Nanobody mutations against a Photorhabdus luminescens protein

The binder covers a stretch of helix and a neighbouring loop on the target, a surface where hydrophobic side chains lie among charged ones. The target is a protein, or possibly one domain of it, encoded in genome segment 8/17 of Photorhabdus luminescens subsp. laumondii TTO1. All structures and binding effects described here come from computer prediction, not from experiment.

Target sequence: MPTQSDIFTAIKNRILMMKDIEEEEITPESYFISLKFDSLDYVEIQVFVLETYGIMLKAELFSDHSISTLDELTNYVKSKL

Starting nanobody (VHH): QVQLVESGGGLVQAGGSLRLSCAASGFTFSDALMAWFRRAPGKEREFVAAIEVSDGTTYYADSVKGRFTISRDHAKNTVSLQMNSLRPEDTAVYYCAAIVEDPDDPSDYRGKLYWGQGTRVTVSA

Here is the predicted structure of the unmutated complex.
Amino acid sequence: MPTQSDIFTAIKNRILMMKDIEEEEITPESYFISLKFDSLDYVEIQVFVLETYGIMLKAELFSDHSISTLDELTNYVKSKL
Amino acid sequence: QVQLVESGGGLVQAGGSLRLSCAASGFTFSDALMAWFRRAPGKEREFVAAIEVSDGTTYYADSVKGRFTISRDHAKNTVSLQMNSLRPEDTAVYYCAAIVEDPDDPSDYRGKLYWGQGTRVTVSA
């Protein structure tokens, strides 16, 4: 079973591959909006989480603000494993 | 058994066009997010385009916006990628992918990702 820290690190590393941002700019409290996520970025994260963990991140989780930060995403993924 | 079969790849001159097709079977096509990815020699797989089959919502990588168009055909369970104004940097193996709800788990948070075998596109200068 991946730990919460393992999940956070995997997602952070994927975001670093997707965005031209510094590792120090990504914290558990970082908002996706503040990281300038667009529709493509959300799809890429959805595919990554699905491929890695088998968890489907439905679009409404982001649009209804159930998941706004990396920590919330990490917690959601962990809770469904 | 899920199958995704790509076709339409080939050799084309820069500025030309190709149309890729992906025939899908073994899952509920109308519920899927269908996508195209590509892998160029020595590079990581990158997202190209996707379509929500149910309502037709589309997504495109910035590098292909305005040149590529993804579409779906409910009657044929097929997703197509029309590629216009091709450039040498579009050279890659193109893969069809299907993102679907897990048929073995009725929950709404489990899914499956399926890949096709790929079709090669080569764009010459």

The nanobody's 125 residues are numbered sequentially, not by an antibody scheme. Every mutation is in the binder, and each round is built on and compared with the running best.

1. What does R110→Y do in CDR3, where the arginine rests against target I55 and hydrogen-bonds to the backbone of target K80? Result: The mutation is predicted to be neutral and is not kept. Tyrosine preserves both interactions and also packs on target K80. Elsewhere, binder E44, I99 and D108 gain contacts with target M17, M56 and K58 respectively, without evident benefit.

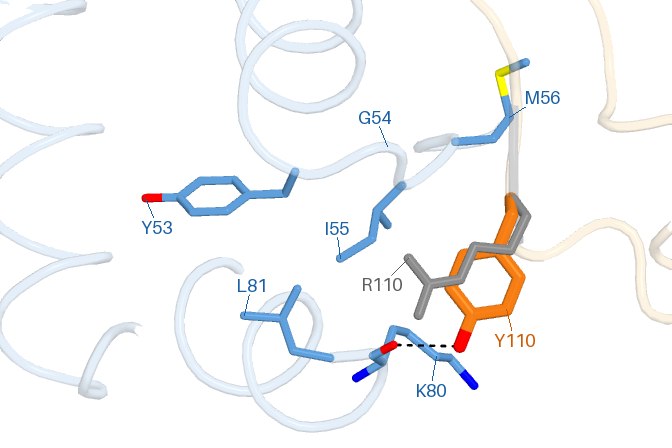
R110→Y beside target I55 and K80, with the old side chain gray, the new one orange and target residues blue. Here and below, any dashes link polar atoms that lie close in one sampled model; the description keeps to bonds found in a majority of the models.

2. How does I99→L fare at a CDR3 position that lies against V47 and L50 of the target helix? Result: It comes out ahead in the prediction, and L99 joins the running best. Leucine touches the same residues, so the contacts alone do not explain the gain. Its different branching may fit this hydrophobic patch more comfortably.

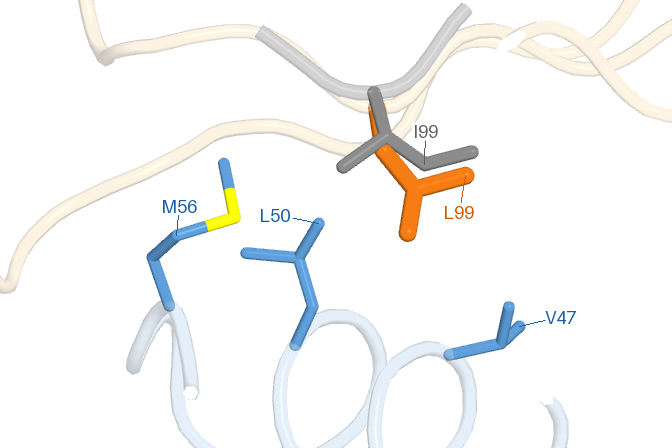
I99→L with target V47, L50 and M56.

3. What follows from G111→K, given that this CDR3 glycine forms a backbone-to-backbone hydrogen bond with target G54? Result: The variant is a far poorer predicted binder and is dropped. It cannot be placed confidently on the target. Glycine has no side chain, and the close backbone approach may leave no room for one.

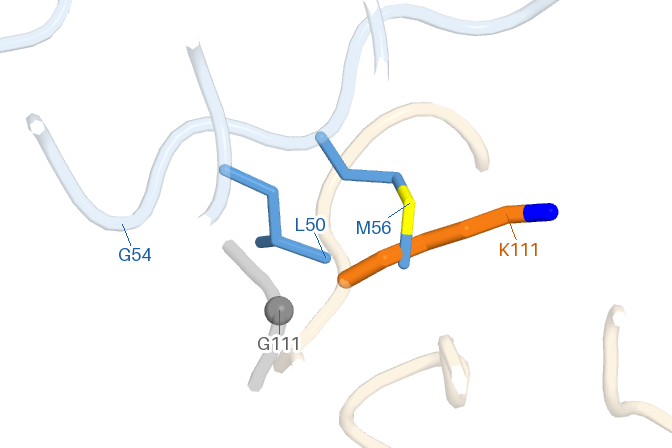
G111→K laid onto the earlier design's pose, near target L50, G54 and M56.

4. With L99 in place, what is the effect of R110→Y, again replacing the arginine that meets target I55 and the K80 backbone? Result: This time it is predicted to be deleterious, and R110 stays. Tyrosine keeps those interactions and adds packing on target K80, while binder D108 gains contact with target K58. These contacts resemble those of round 1 and do not explain the different outcome.

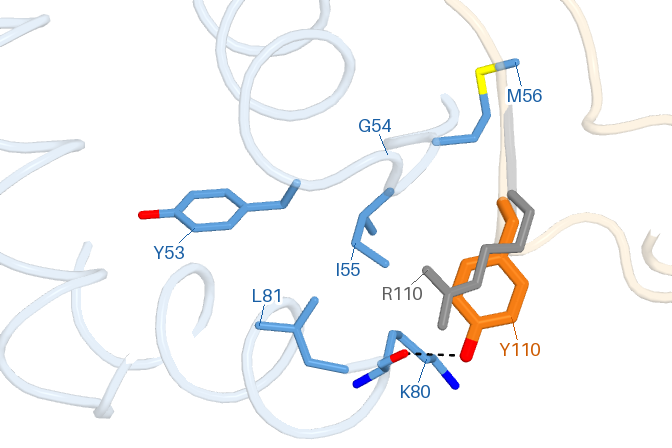
R110→Y among target Y53, I55, K80 and L81.

5. What happens with Y109→V/R110→Y? In CDR3, Y109 pairs its backbone with that of target M56 and leans on target K80, while R110 contacts target I55 and the K80 backbone. Result: The pair falls far behind in the prediction and is discarded. No reliable binding arrangement emerges. Changing adjacent residues may unsettle the segment that lines the target loop, though the valine's share is unknown.

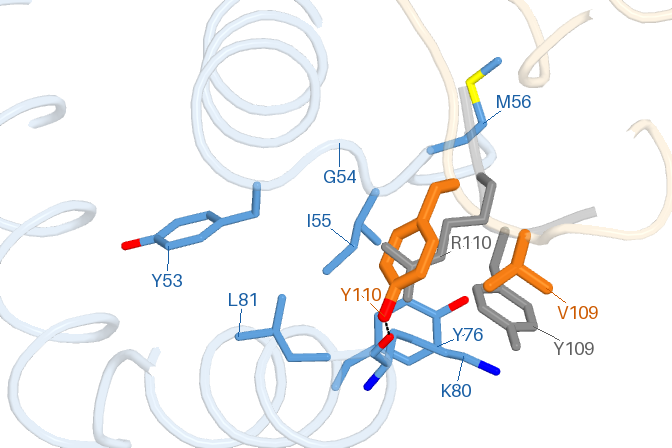
Y109→V/R110→Y with target I55, M56, Y76 and K80.

6. Does D108→Y matter, at a CDR3 aspartate that only grazes target M56 and K58? Result: Predicted binding is essentially unchanged, and the running best stands. The tyrosine merely brushes target K58, which suggests that the ring finds little to grip at this edge of the interface.

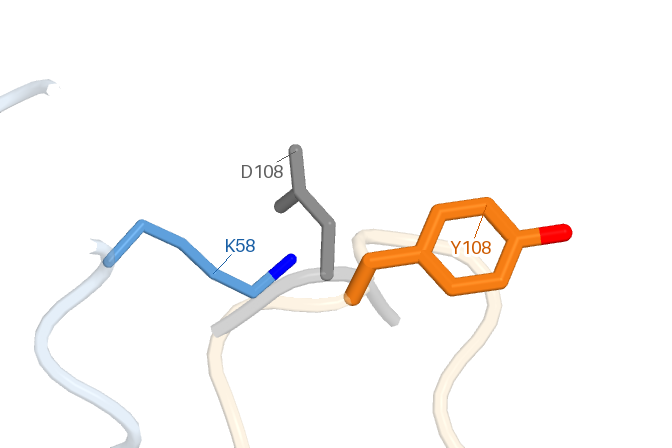
D108→Y beside target K58.

7. How does G111→V affect the design, at the glycine whose backbone bonds to target G54? Result: It is predicted to be strongly deleterious, so glycine remains. The modelled complex has no dependable pose. Valine branches close to the backbone and may both crowd the target and restrict a conformation that glycine allows.

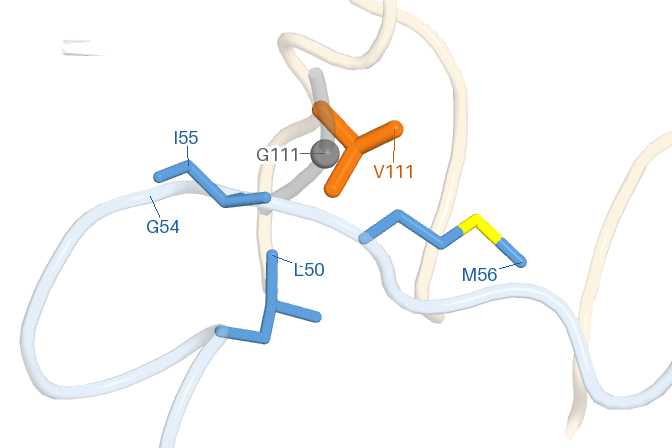
G111→V near target L50, G54, I55 and M56.

8. What comes of Y109→W/L113→E? Y109 bonds to the backbone of target M56 and touches target K80, while L113, also in CDR3, sits against target L50 and E51. Result: This is a much poorer predicted binder and is set aside. Its placement on the target is uncertain. Glutamate would plausibly lose hydrophobic contact with target L50 and repel target E51, but the bulky tryptophan could also contribute.

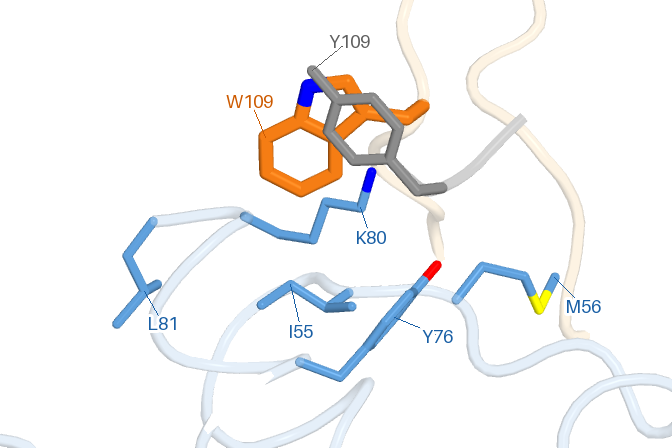
Y109→W with target M56, Y76 and K80.

9. Where does Y59→M/R110→F leave the design? Y59 in CDR2 covers target S39 and V43, and R110 meets target I55 and the K80 backbone. Result: The variant comes out far behind in the prediction and is not kept. No convincing pose is found. Phenylalanine cannot form a side-chain hydrogen bond, and methionine gives up a rigid ring for a flexible chain, so either could be responsible.

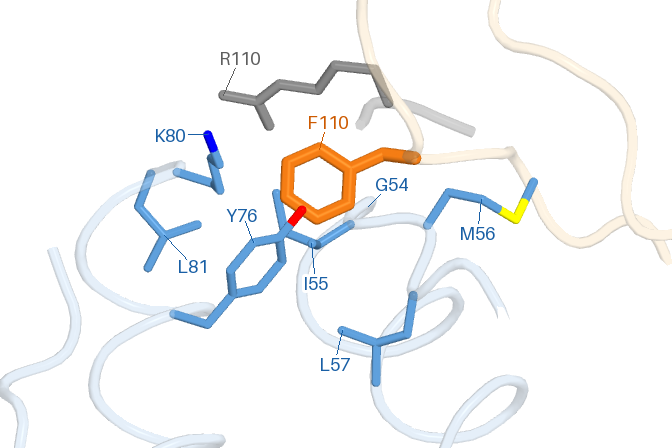
R110→F laid onto the earlier design's pose, near target I55, K80 and L81.

10. What does G111→F do, putting an aromatic ring on the residue that pairs with the backbone of target G54? Result: The prediction is strongly unfavorable, and G111 stays. The nanobody has no well-defined position on the target. As with lysine and valine, limited space or backbone strain is the likely cause.

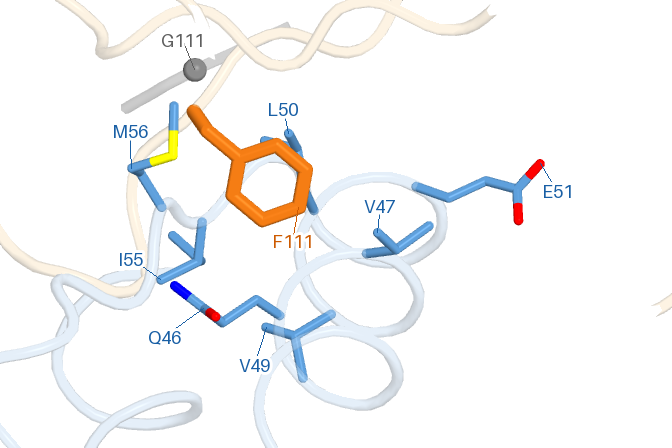
G111→F laid onto the earlier design's pose, near target V47, L50 and M56.

11. How does the charge reversal R110→D play out, where arginine lies along target I55 and bonds to the K80 backbone? Result: It is predicted to be highly deleterious and is dropped. The complex cannot be modelled with confidence. Aspartate is short and cannot donate a side-chain hydrogen bond, so it may be unable to do what both arginine and tyrosine do here.

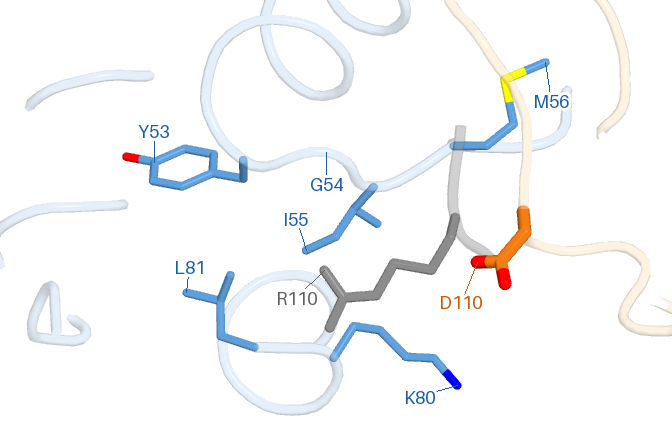
R110→D with target I55, K80 and L81.

12. What is the effect of L33→Y/L99→F? L33 in CDR1 has no consistent contact with the target, whereas L99 nestles against target V47 and L50. Result: The pair makes a far poorer predicted binder, and both leucines stay. There is no trustworthy pose to inspect. Phenylalanine may be too large for the helix patch, or tyrosine may disturb the nanobody's own loops.

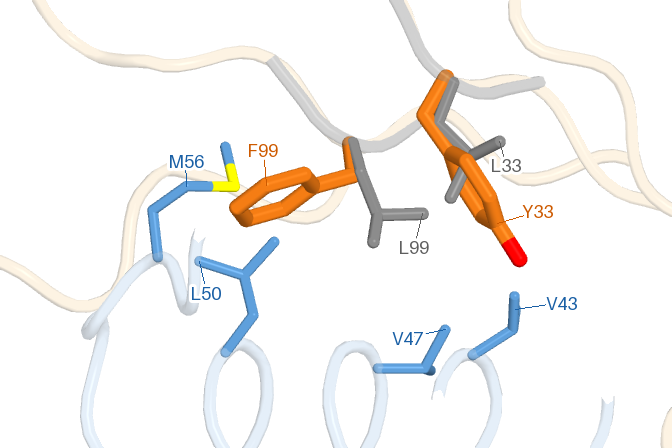
L33→Y/L99→F laid onto the earlier design's pose, near target V43, V47 and L50.

13. How does D108→G/Y109→V compare? D108 skims target M56 and K58, while Y109 bonds to the backbone of target M56 and rests on target K80. Result: The pair is predicted to be beneficial, and both mutations enter the running best. G108 remains peripheral, V109 keeps the tyrosine's interactions, and binder R110 gains a hydrogen bond to the backbone of target Y53. Position 109 evidently needs no ring. Glycine may help the loop settle, but neither mutation is tested alone.

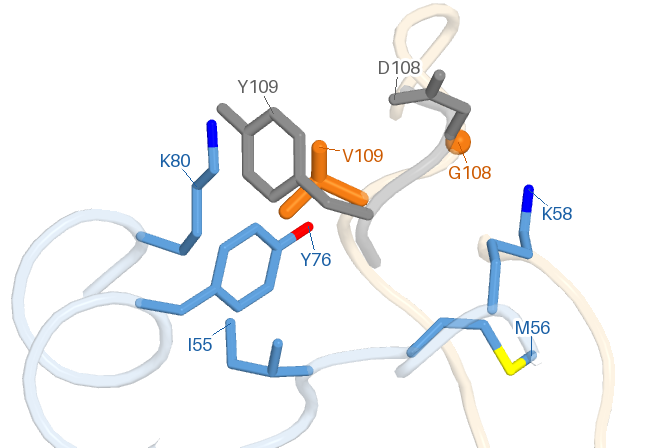
D108→G/Y109→V with target M56, K58 and K80.

14. What happens with L99→Y/G111→Y, replacing the leucine on target V47 and L50 and the glycine bonded to target G54? Result: The design lands far behind in the prediction and is discarded. Its binding geometry is unresolved. Earlier rounds suggest that losing G111 could be enough, so little can be concluded about Y99.

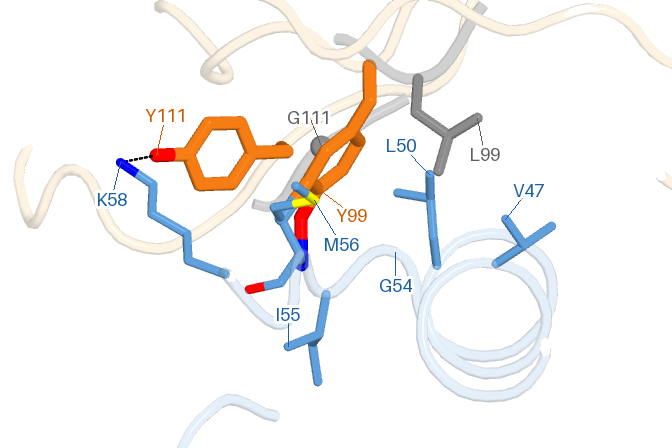
L99→Y/G111→Y near target V47, L50 and G54.

15. What does G111→D bring, adding a short acidic side chain at the backbone link to target G54? Result: Predicted binding is much poorer, and the running best is unchanged. Again no pose is reliable. Basic, acidic, branched and aromatic replacements all fare alike, which points to geometry more than charge.

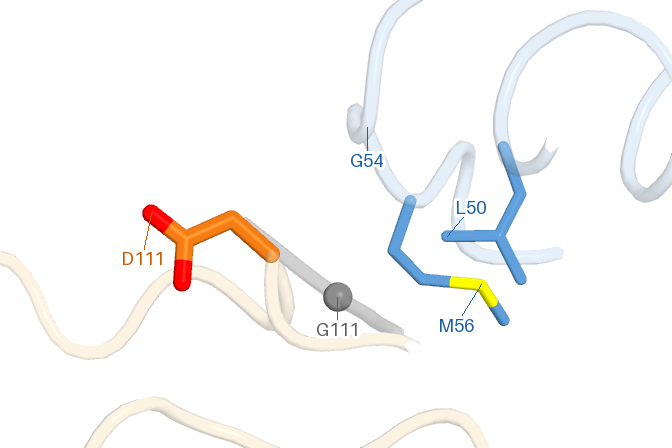
G111→D beside target L50, G54 and M56.

16. How does G111→T/K112→D fare, when G111 bonds to target G54 and its CDR3 neighbour K112 scarcely reaches target L50? Result: The combination is predicted to be strongly deleterious and is not kept. The nanobody is not placed with any certainty. Threonine probably meets the same obstacle as other replacements for glycine, and the effect of the charge reversal cannot be separated out.

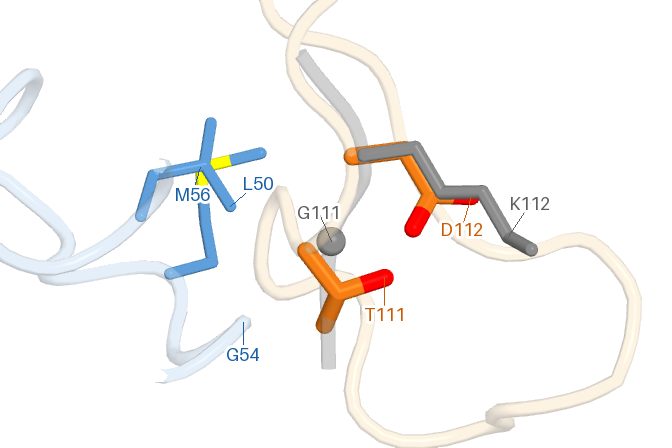
G111→T/K112→D laid onto the earlier design's pose, near target L50, G54 and M56.

17. What comes of V100→L/G108→Y in CDR3, where V100 lightly touches target M56 and G108 grazes target M56 and K58? Result: The variant comes out behind in the prediction and is dropped. L100 only brushes target M56, as Y108 does target K58. Binder L99 gains contact with target Q46, but binder R110 loses its packing on target I55. The added bulk may shift the loop, though neither mutation can be singled out.

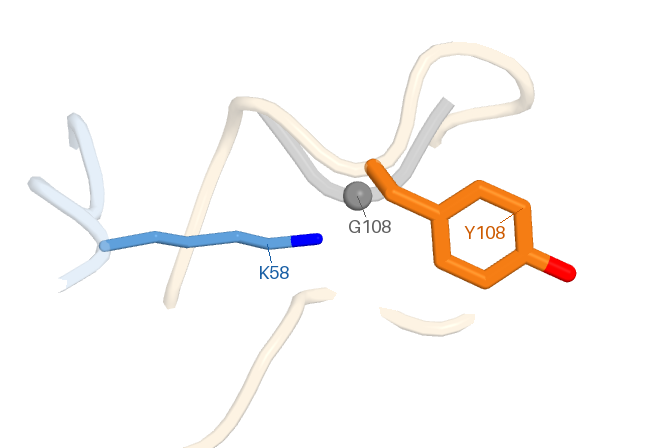
G108→Y beside target K58.

18. What is the effect of Y59→V/V109→D? Y59 lies over target S39 and V43, while V109 pairs with the backbone of target M56 and touches target K80. Result: This is a better predicted binder and becomes the running best. V59 keeps the tyrosine's partners and adds target L40. D109 retains the valine's interactions and forms a salt bridge with target K80, while binder F47 loses contact with target E44. The charge pairing, the new hydrophobic contact or both may account for the gain.

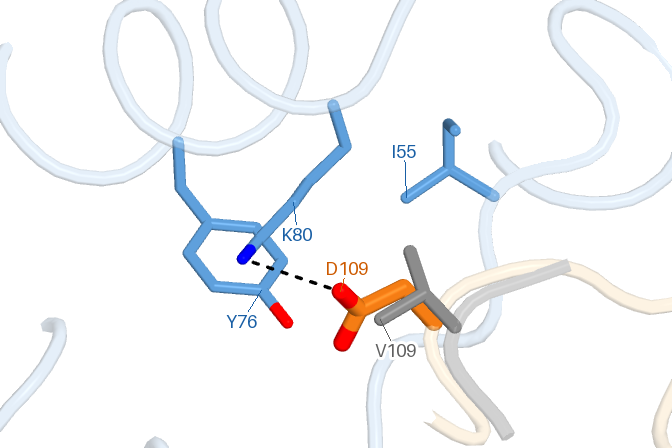
V109→D with target I55, Y76 and K80.

The best design overall is that of round 18, which carries Y59→V/I99→L/D108→G/Y109→D relative to the start. It is a far better predicted binder than the starting nanobody, and its interface is modelled with moderate confidence.

Final sequence: QVQLVESGGGLVQAGGSLRLSCAASGFTFSDALMAWFRRAPGKEREFVAAIEVSDGTTVYADSVKGRFTISRDHAKNTVSLQMNSLRPEDTAVYYCAALVEDPDDPSGDRGKLYWGQGTRVTVSA

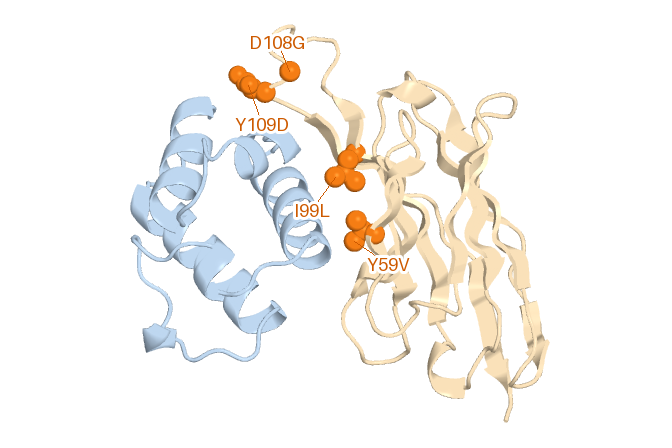
The whole final complex, with the target pale blue, the binder pale orange and side chains that differ from the start as orange spheres.

Along the target helix, the predictions favor hydrophobic coverage. Binder F47 and V59 cover target L40 and V43, binder F37 and L99 meet target V47, and binder L99 and L113 share target L50. Leucine is preferred to isoleucine at binder position 99. Around this patch, binder R45, E101 and D109 form salt bridges with target E51, K58 and K80 respectively. Binder F37, R45, F47 and E101 are never varied, and the support for V59, G108 and D109 comes only from paired mutations.

Along the target loop, the predictions favor close backbone pairing, from binder 109 to target M56 and from binder G111 to target G54. Between them, binder 110 is best served by a long hydrogen-bond donor, with arginine matching or beating tyrosine. The clearest things to avoid in the binder are any replacement of G111 and aspartate at 110. Aromatic rings at 99, phenylalanine at 110, tryptophan at 109 and glutamate at 113 are also suspect, although each appears only alongside another mutation.